# Fitting a minibinder to a HicB-like antitoxin

A protein surface that mixes hydrocarbon with charge poses an awkward problem: a binder has to cover the oily parts without stripping water from polar groups and leaving them unpartnered. The target here, a HicB-like antitoxin domain-containing protein from Candidatus Daviesbacteria, offered such a surface, with leucines, a tyrosine, glutamates and a histidine in and around a helix beside a short strand.

Target sequence: MGAAGKEVYATLLTIILNLSQKSHAVAKNLWYTNSMIKKKLLKYTVIYTEEPEEGFTVTVPSLPGCVTYGKNLKEAEKMAKEAIELYLESLKAHEETIPEGNKSFIGSVDLEFPYANA

Starting 94-residue minibinder: MIKVDIMVSKGGNFLLIRVARPGEEPVYFVFNKKIKKGFLERIYEKYKRRFETVYVPEMNLLEVTVRNEEELREVLEEVARRAGLPQLVEEVLQ

In silico complex, binder last:
Amino acid sequence: MGAAGKEVYATLLTIILNLSQKSHAVAKNLWYTNSMIKKKLLKYTVIYTEEPEEGFTVTVPSLPGCVTYGKNLKEAEKMAKEAIELYLESLKAHEETIPEGNKSFIGSVDLEFPYANA
Amino acid sequence: MIKVDIMVSKGGNFLLIRVARPGEEPVYFVFNKKIKKGFLERIYEKYKRRFETVYVPEMNLLEVTVRNEEELREVLEEVARRAGLPQLVEEVLQ
């Protein structure tokens, strides 16, 4: 093979290697996705805040900006699940770390505070 | 360059906006609104020849790359208009 033939083979090999690297990345992502299809339970702490008129606002401490609403607790939970799933999909699309959602705790602090008569 | 992600939930009940400015952590906003079919496609068709766009229908994702805050506001205004979310622009750009 002449010099032109060597250059064609080198170019083809480079293309094949690039496709192989993409195939390995896709295969790794597909293999990881198949593991996720086996349904790992993810838990996220949520905070329900009762609204003055009706319903509940749901916030997710580990996912800043994830705020939802439902007219009752059942709807609020359903809406929260959909919103959380959307947020996690965005994190995955950008290969960002998915926060662990169950390391938060709800607690109370009692204190006496002087203020004016009611 | 500023990257704006626009995503719709599989149930169609949520719109997610992700804004990634150079040198800053991305900021996320989720809006509760029923989003009609074709929402992302129409925004894509409007901007595909003017801005760098990445449209991934399988993920209900459209990413638009803009040069500055004025272009960012323009894209957000179009998203807000089509979604029926008049508060969206001010919430994202606070």

All structures and effects described here came from a structure prediction model, and no binding was measured. A script chose the substitutions, and each candidate was compared with the incumbent, the best design up to that point.

In the starting model, binder M7 and L16 lay against the helix around target L86 and S90. The binder loop from S9 to N13 made hydrogen bonds to target E82, while binder D5, R18 and Y28 met the far end of the site, at target H94 and E96. Binder V30 formed a backbone hydrogen bond with target G65.

## The region around target E82

The first candidate carried N13V, and the predicted effect was negative. Binder N13 had hydrogen-bonded to target E82 through both side chain and backbone, whereas valine only grazed target M79 and E82. Binder G12 also lost its backbone bond to E82, although binder K10 gained a salt bridge with target E89. A branched, nonpolar side chain was probably a poor neighbour for the carboxylate.

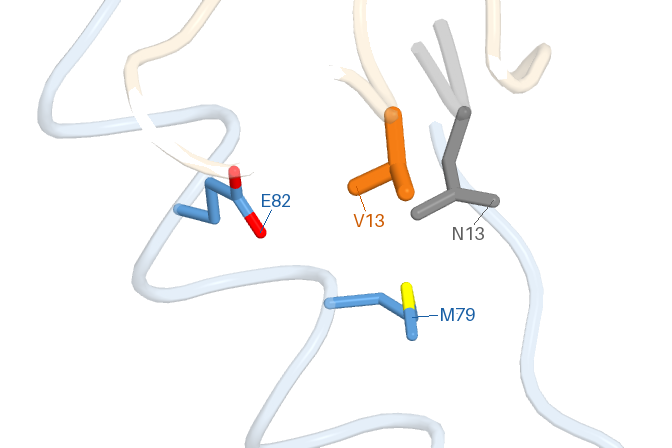
N13V beside target M79 and E82, with the old side chain in gray, the new one in orange and target residues in blue. In every panel, a dashed line is a polar contact in that particular model; a bond that most other predictions lack is treated as absent in the text.

F14Y gave a predicted loss. On the binder's second strand, F14 had rested against target T68, M79, E82 and A83. The tyrosine version could not be placed reliably, so its contacts were unknown. The added hydroxyl may have made a rigid ring too long for the space.

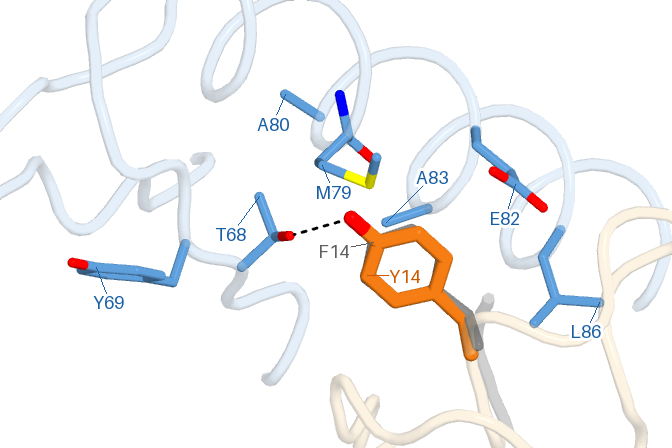
F14Y among target residues including T68, M79, E82 and A83.

## Target H94 and the binder's periphery

For E63R, the predicted effect was negative. Binder E63, on the fifth strand, had only brushed target H94, and the model found no dependable arrangement after the charge reversal. So faint an original contact did not explain the result.

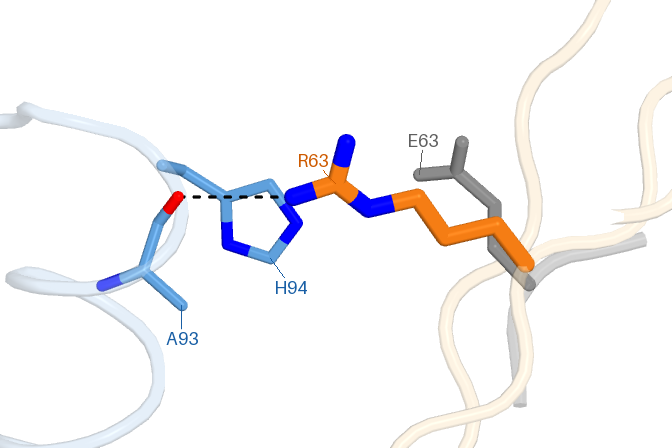
E63R near target A93 and H94.

R18S produced a large predicted loss. From the binder's second strand, R18 had lain against target H94 and formed a salt bridge with target E96. The candidate's position on the target was uncertain, but serine has neither the reach nor the charge to do those jobs, which plausibly accounted for the damage.

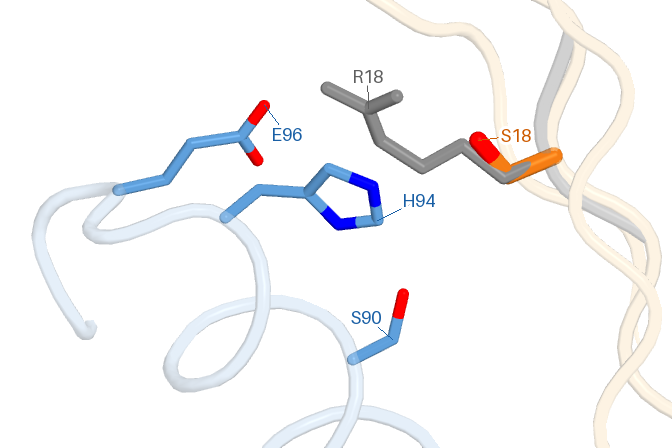
R18S near target S90, H94 and E96, with the variant laid onto the earlier design's pose.

R81K left the prediction essentially unchanged. Neither side chain, on the binder's second helix, made lasting contact with the target, and the exchange preserved the positive charge.

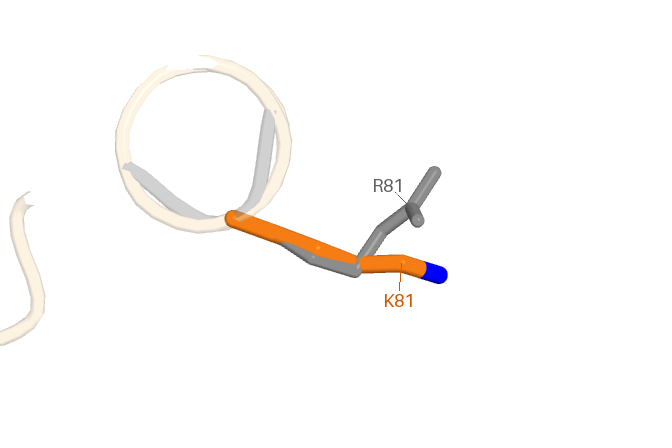
R81K, with the old binder laid onto the new pose and no target residue close enough to be drawn.

The predicted effect of L61R was neutral. Binder L61, on the fifth strand, had skimmed target A93. Arginine instead hydrogen-bonded to target H94, and binder K10 formed a salt bridge with target E89. Polar contacts at a rim compete with water, which may be why these added nothing overall.

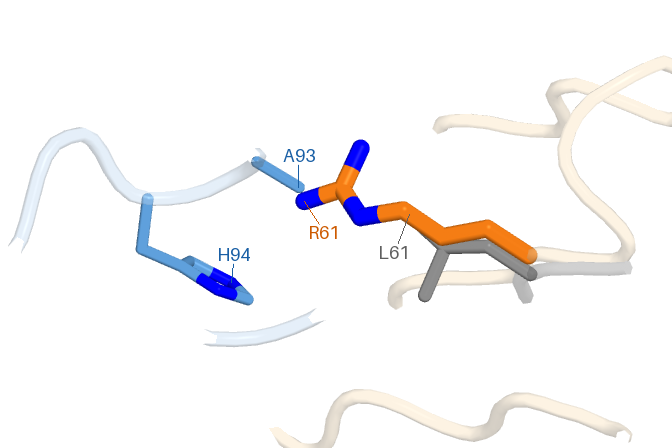
L61R beside target A93 and H94.

## Along the target helix

K10R brought neither a predicted gain nor a loss. The binder's loop lysine had made glancing contact with target E82 and E89, and arginine settled into a salt bridge with E89. Restraining a flexible side chain may have cost about as much as the pairing returned.

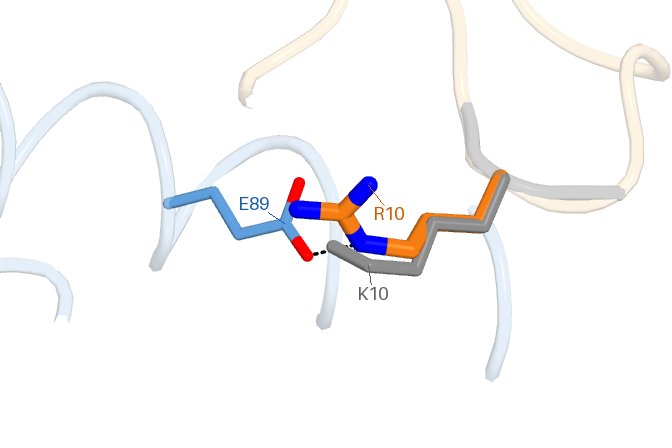
R10 from K10R near target E89, with the old binder laid onto the new pose.

With Y28M, the predicted effect was negligible. On the binder's third strand, Y28 had covered target Y87 and L91 and hydrogen-bonded to target E96. Methionine kept the nonpolar contacts and gave up the bond, while binder N13 came against target M79. Apparently a flexible chain could stand in for the ring here.

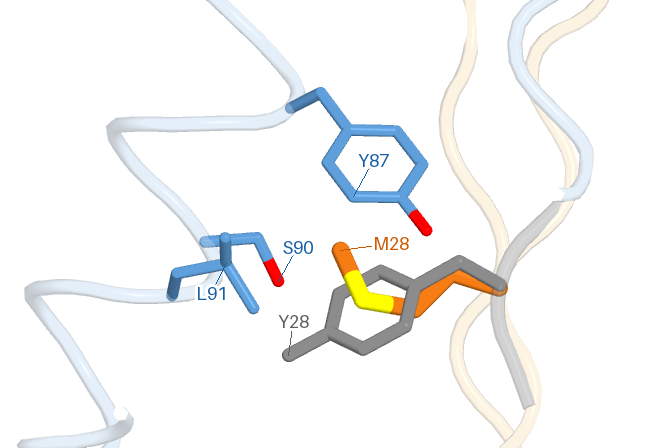
Y28M beside target Y87, S90 and L91, with the old binder laid onto the new pose.

N13R made no appreciable predicted difference. Arginine replaced the asparagine's hydrogen bonds to target E82 with a salt bridge and leaned on target M79, but it also approached the like charge of target K78. Binder G11 and G12 lost their backbone bonds to E82, and binder S9 no longer nestled against it. These changes seemed to cancel. Unlike valine, arginine still offered E82 a polar partner at this position.

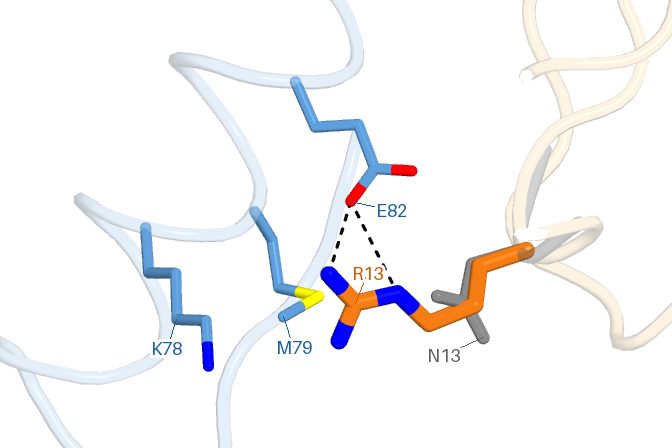
N13R near target K78, M79 and E82, with the old binder laid onto the new pose.

Y28R gave a large predicted gain, and the candidate became the incumbent. Arginine retained the tyrosine's contacts with target Y87 and L91, lay against target S90, and hydrogen-bonded to that serine's side chain and backbone. A salt bridge with target E96 replaced the former hydrogen bond.

Arginine has a hydrocarbon stem and a charged tip rich in hydrogen-bond donors, so it can serve oily and polar neighbours at once. Since methionine had supplied the nonpolar contact without benefit, the tip was the likely source of the gain.

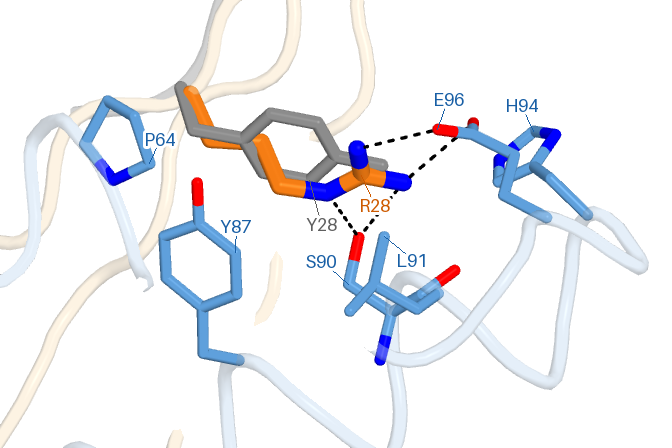
Y28R among target residues including Y87, S90, L91 and E96.

## The target strand and the loop facing target A93

The predicted effect of F14Q was positive, and this candidate took over as incumbent, carrying Y28R with it. Glutamine kept the phenylalanine's contacts with target E82 and A83, gave up target M79, and hydrogen-bonded to target T68, which the ring had simply rested against. Binder N32 also gained a hydrogen bond to T68 and close contact with target T68 and Y69.

Tyrosine had offered a polar group here too, but at the end of a bulky ring. The contrast suggested that the site favored a donor or acceptor on a slimmer chain that could bend toward T68.

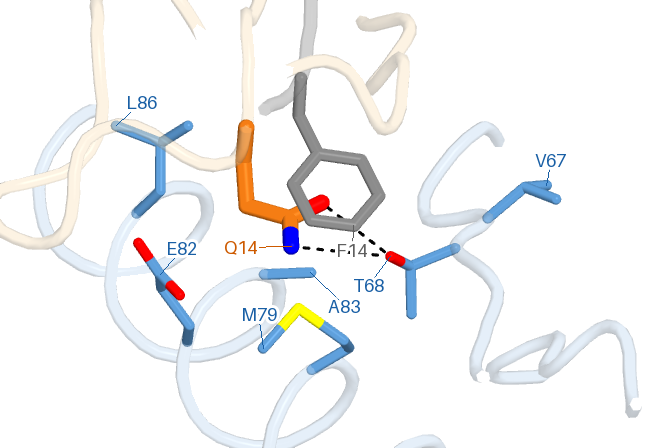
F14Q among target residues including T68, M79, E82 and A83.

E58R was neutral in the prediction. This binder loop position had no persistent target contact with either charge. Binder N32 slipped away from target Y69, without evident cost.

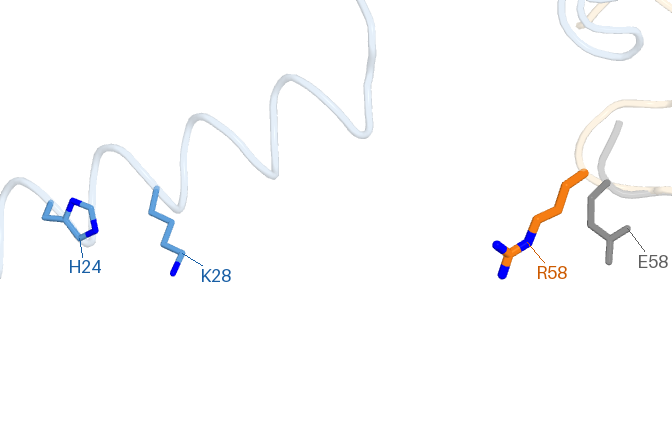
E58R with target H24 and K28.

N32Q likewise had little predicted effect. On the binder's third strand, N32 had hydrogen-bonded to target T68 and lain against T68 and Y69. The longer glutamine kept only close contact with T68, and binder G12 lost its backbone bond to target E82. This tolerance hinted that the earlier gain from F14Q owed more to position 14 itself than to the new contacts of N32.

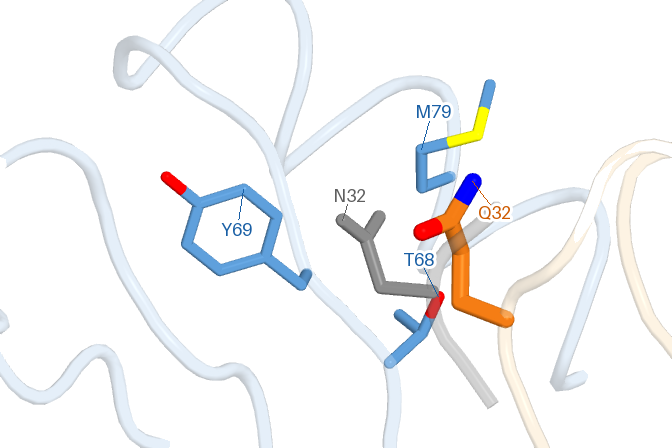
N32Q beside target T68, Y69 and M79.

For M59L, the predicted outcome was level with the incumbent. The binder's loop methionine had rested on target A93, which the shorter leucine only just reached. That small nonpolar contact appeared to contribute little.

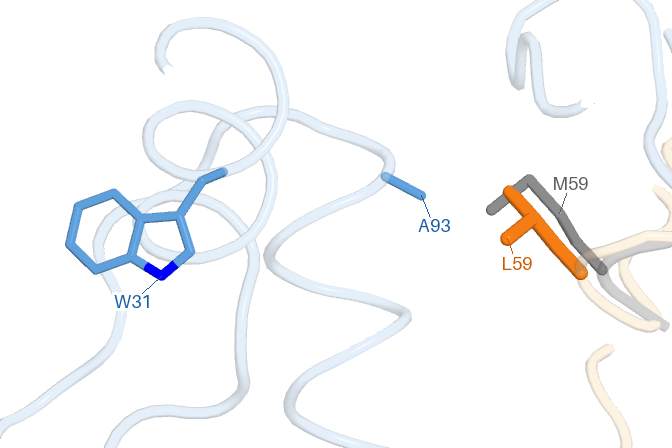
M59L near target W31 and A93.

## The helix face and its rim

R18Y resulted in a predicted loss. Tyrosine stayed against target H94 and added a hydrogen bond to it, but the arginine's salt bridge with target E96 disappeared. Binder N13 also lost its backbone bond to target E82, and binder N32 loosened against target T68 and Y69. Together with R18S, this suggested that position 18 needed positive charge as well as length, even with binder R28 also paired with E96.

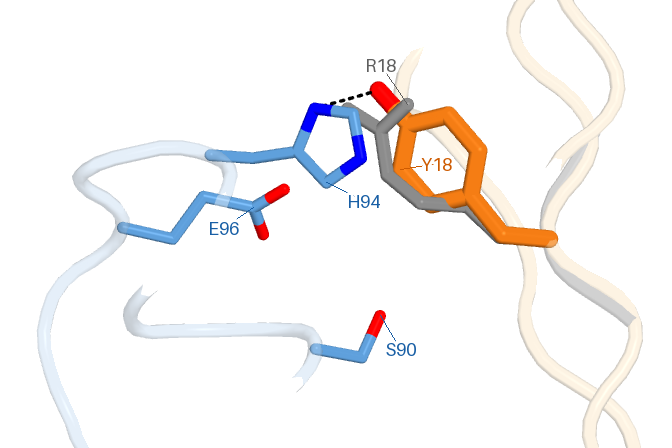
R18Y near target S90, H94 and E96, with the old binder laid onto the new pose.

M59E yielded no clear predicted change. Glutamate abandoned the methionine's contact with target A93 and found no stable partner. As with leucine, weakening the hold on A93 seemed to matter little, and the new charge could presumably remain in water.

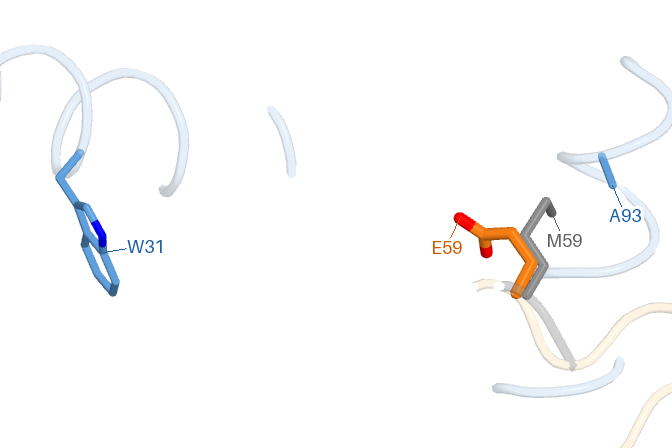
M59E near target W31 and A93.

The predicted effect of L16Y was strongly negative. Binder L16, on the second strand, had sat centrally against target L86, Y87 and S90. Tyrosine touched the same residues and added a hydrogen bond to S90. However, binder S9 lost contact with target L86, and binder G11 and G12 lost their backbone bonds to target E82.

The larger ring may have wedged the surfaces out of their close fit. Those glycine bonds had also vanished in N13R without a net penalty, so their loss was probably only part of the problem.

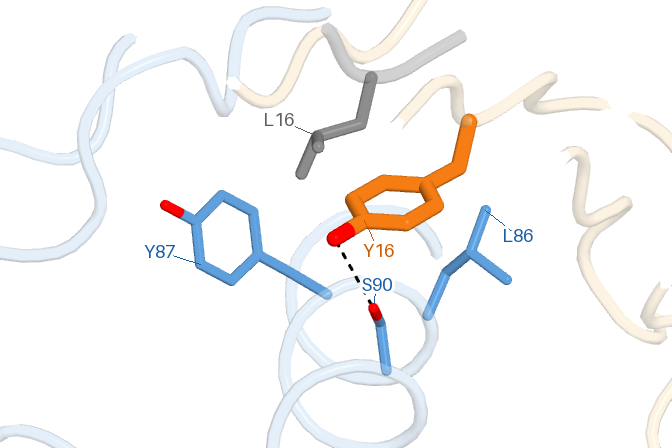
L16Y against target L86, Y87 and S90.

E58Q registered no meaningful predicted effect. Neither glutamate nor glutamine engaged the target consistently. Negative, positive and neutral side chains had thus fared alike at this binder loop position.

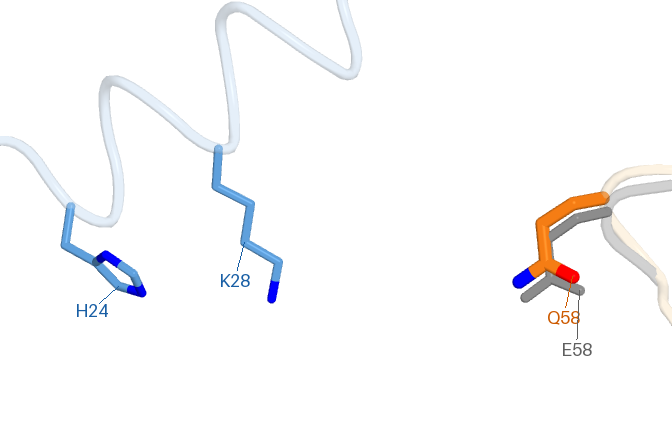
E58Q with target H24 and K28.

## The resulting interface

The best design overall carried F14Q/Y28R. It showed a large predicted gain over the starting binder, and its interface was modelled with confidence.

Final sequence: MIKVDIMVSKGGNQLLIRVARPGEEPVRFVFNKKIKKGFLERIYEKYKRRFETVYVPEMNLLEVTVRNEEELREVLEEVARRAGLPQLVEEVLQ

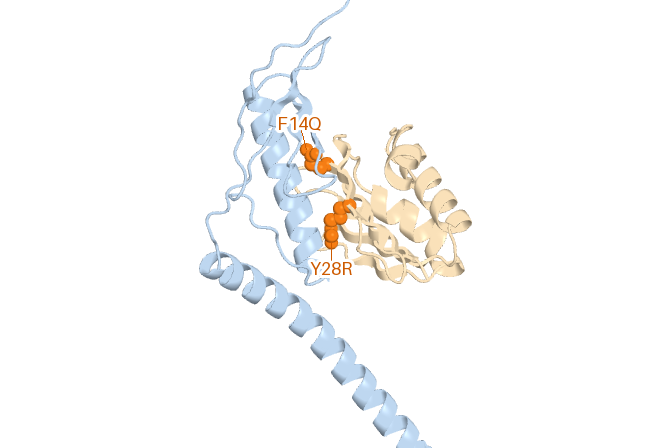
The whole final complex, with the target in pale blue, the binder in pale orange and the side chains that differ from the start as orange spheres.

## What this target wants from a binder

The predictions favored a compact nonpolar centre with well-matched polar groups around it. Binder L16 and M7 covered the helix near target L86 and S90, and leucine suited position 16 far better than tyrosine. Toward target E96, arginine was favored at both binder positions 18 and 28, pairing with the acid while lying against target H94 from position 18 and against target Y87, S90 and L91 from position 28.

At the opposite end, the predictions favored glutamine at binder position 14, within reach of target T68, and a side chain at position 13 able to donate hydrogen bonds to target E82. Binder S9, G11 and G12 also bonded to E82, D5 to target H94, and V30 to the backbone of target G65. Those binder residues, like M7, were never varied, so their individual worth remained untested.

The substitutions to avoid, according to the predictions, were tyrosine at binder position 14 or 16, valine at 13, serine or tyrosine in place of R18, and arginine at 63. Binder positions 10, 32, 58, 59, 61 and 81 tolerated the substitutions tried without benefiting. An added hydrogen bond or salt bridge was not enough in itself: the predicted gains came where a polar group found a partner while its side chain kept most or all of the existing fit.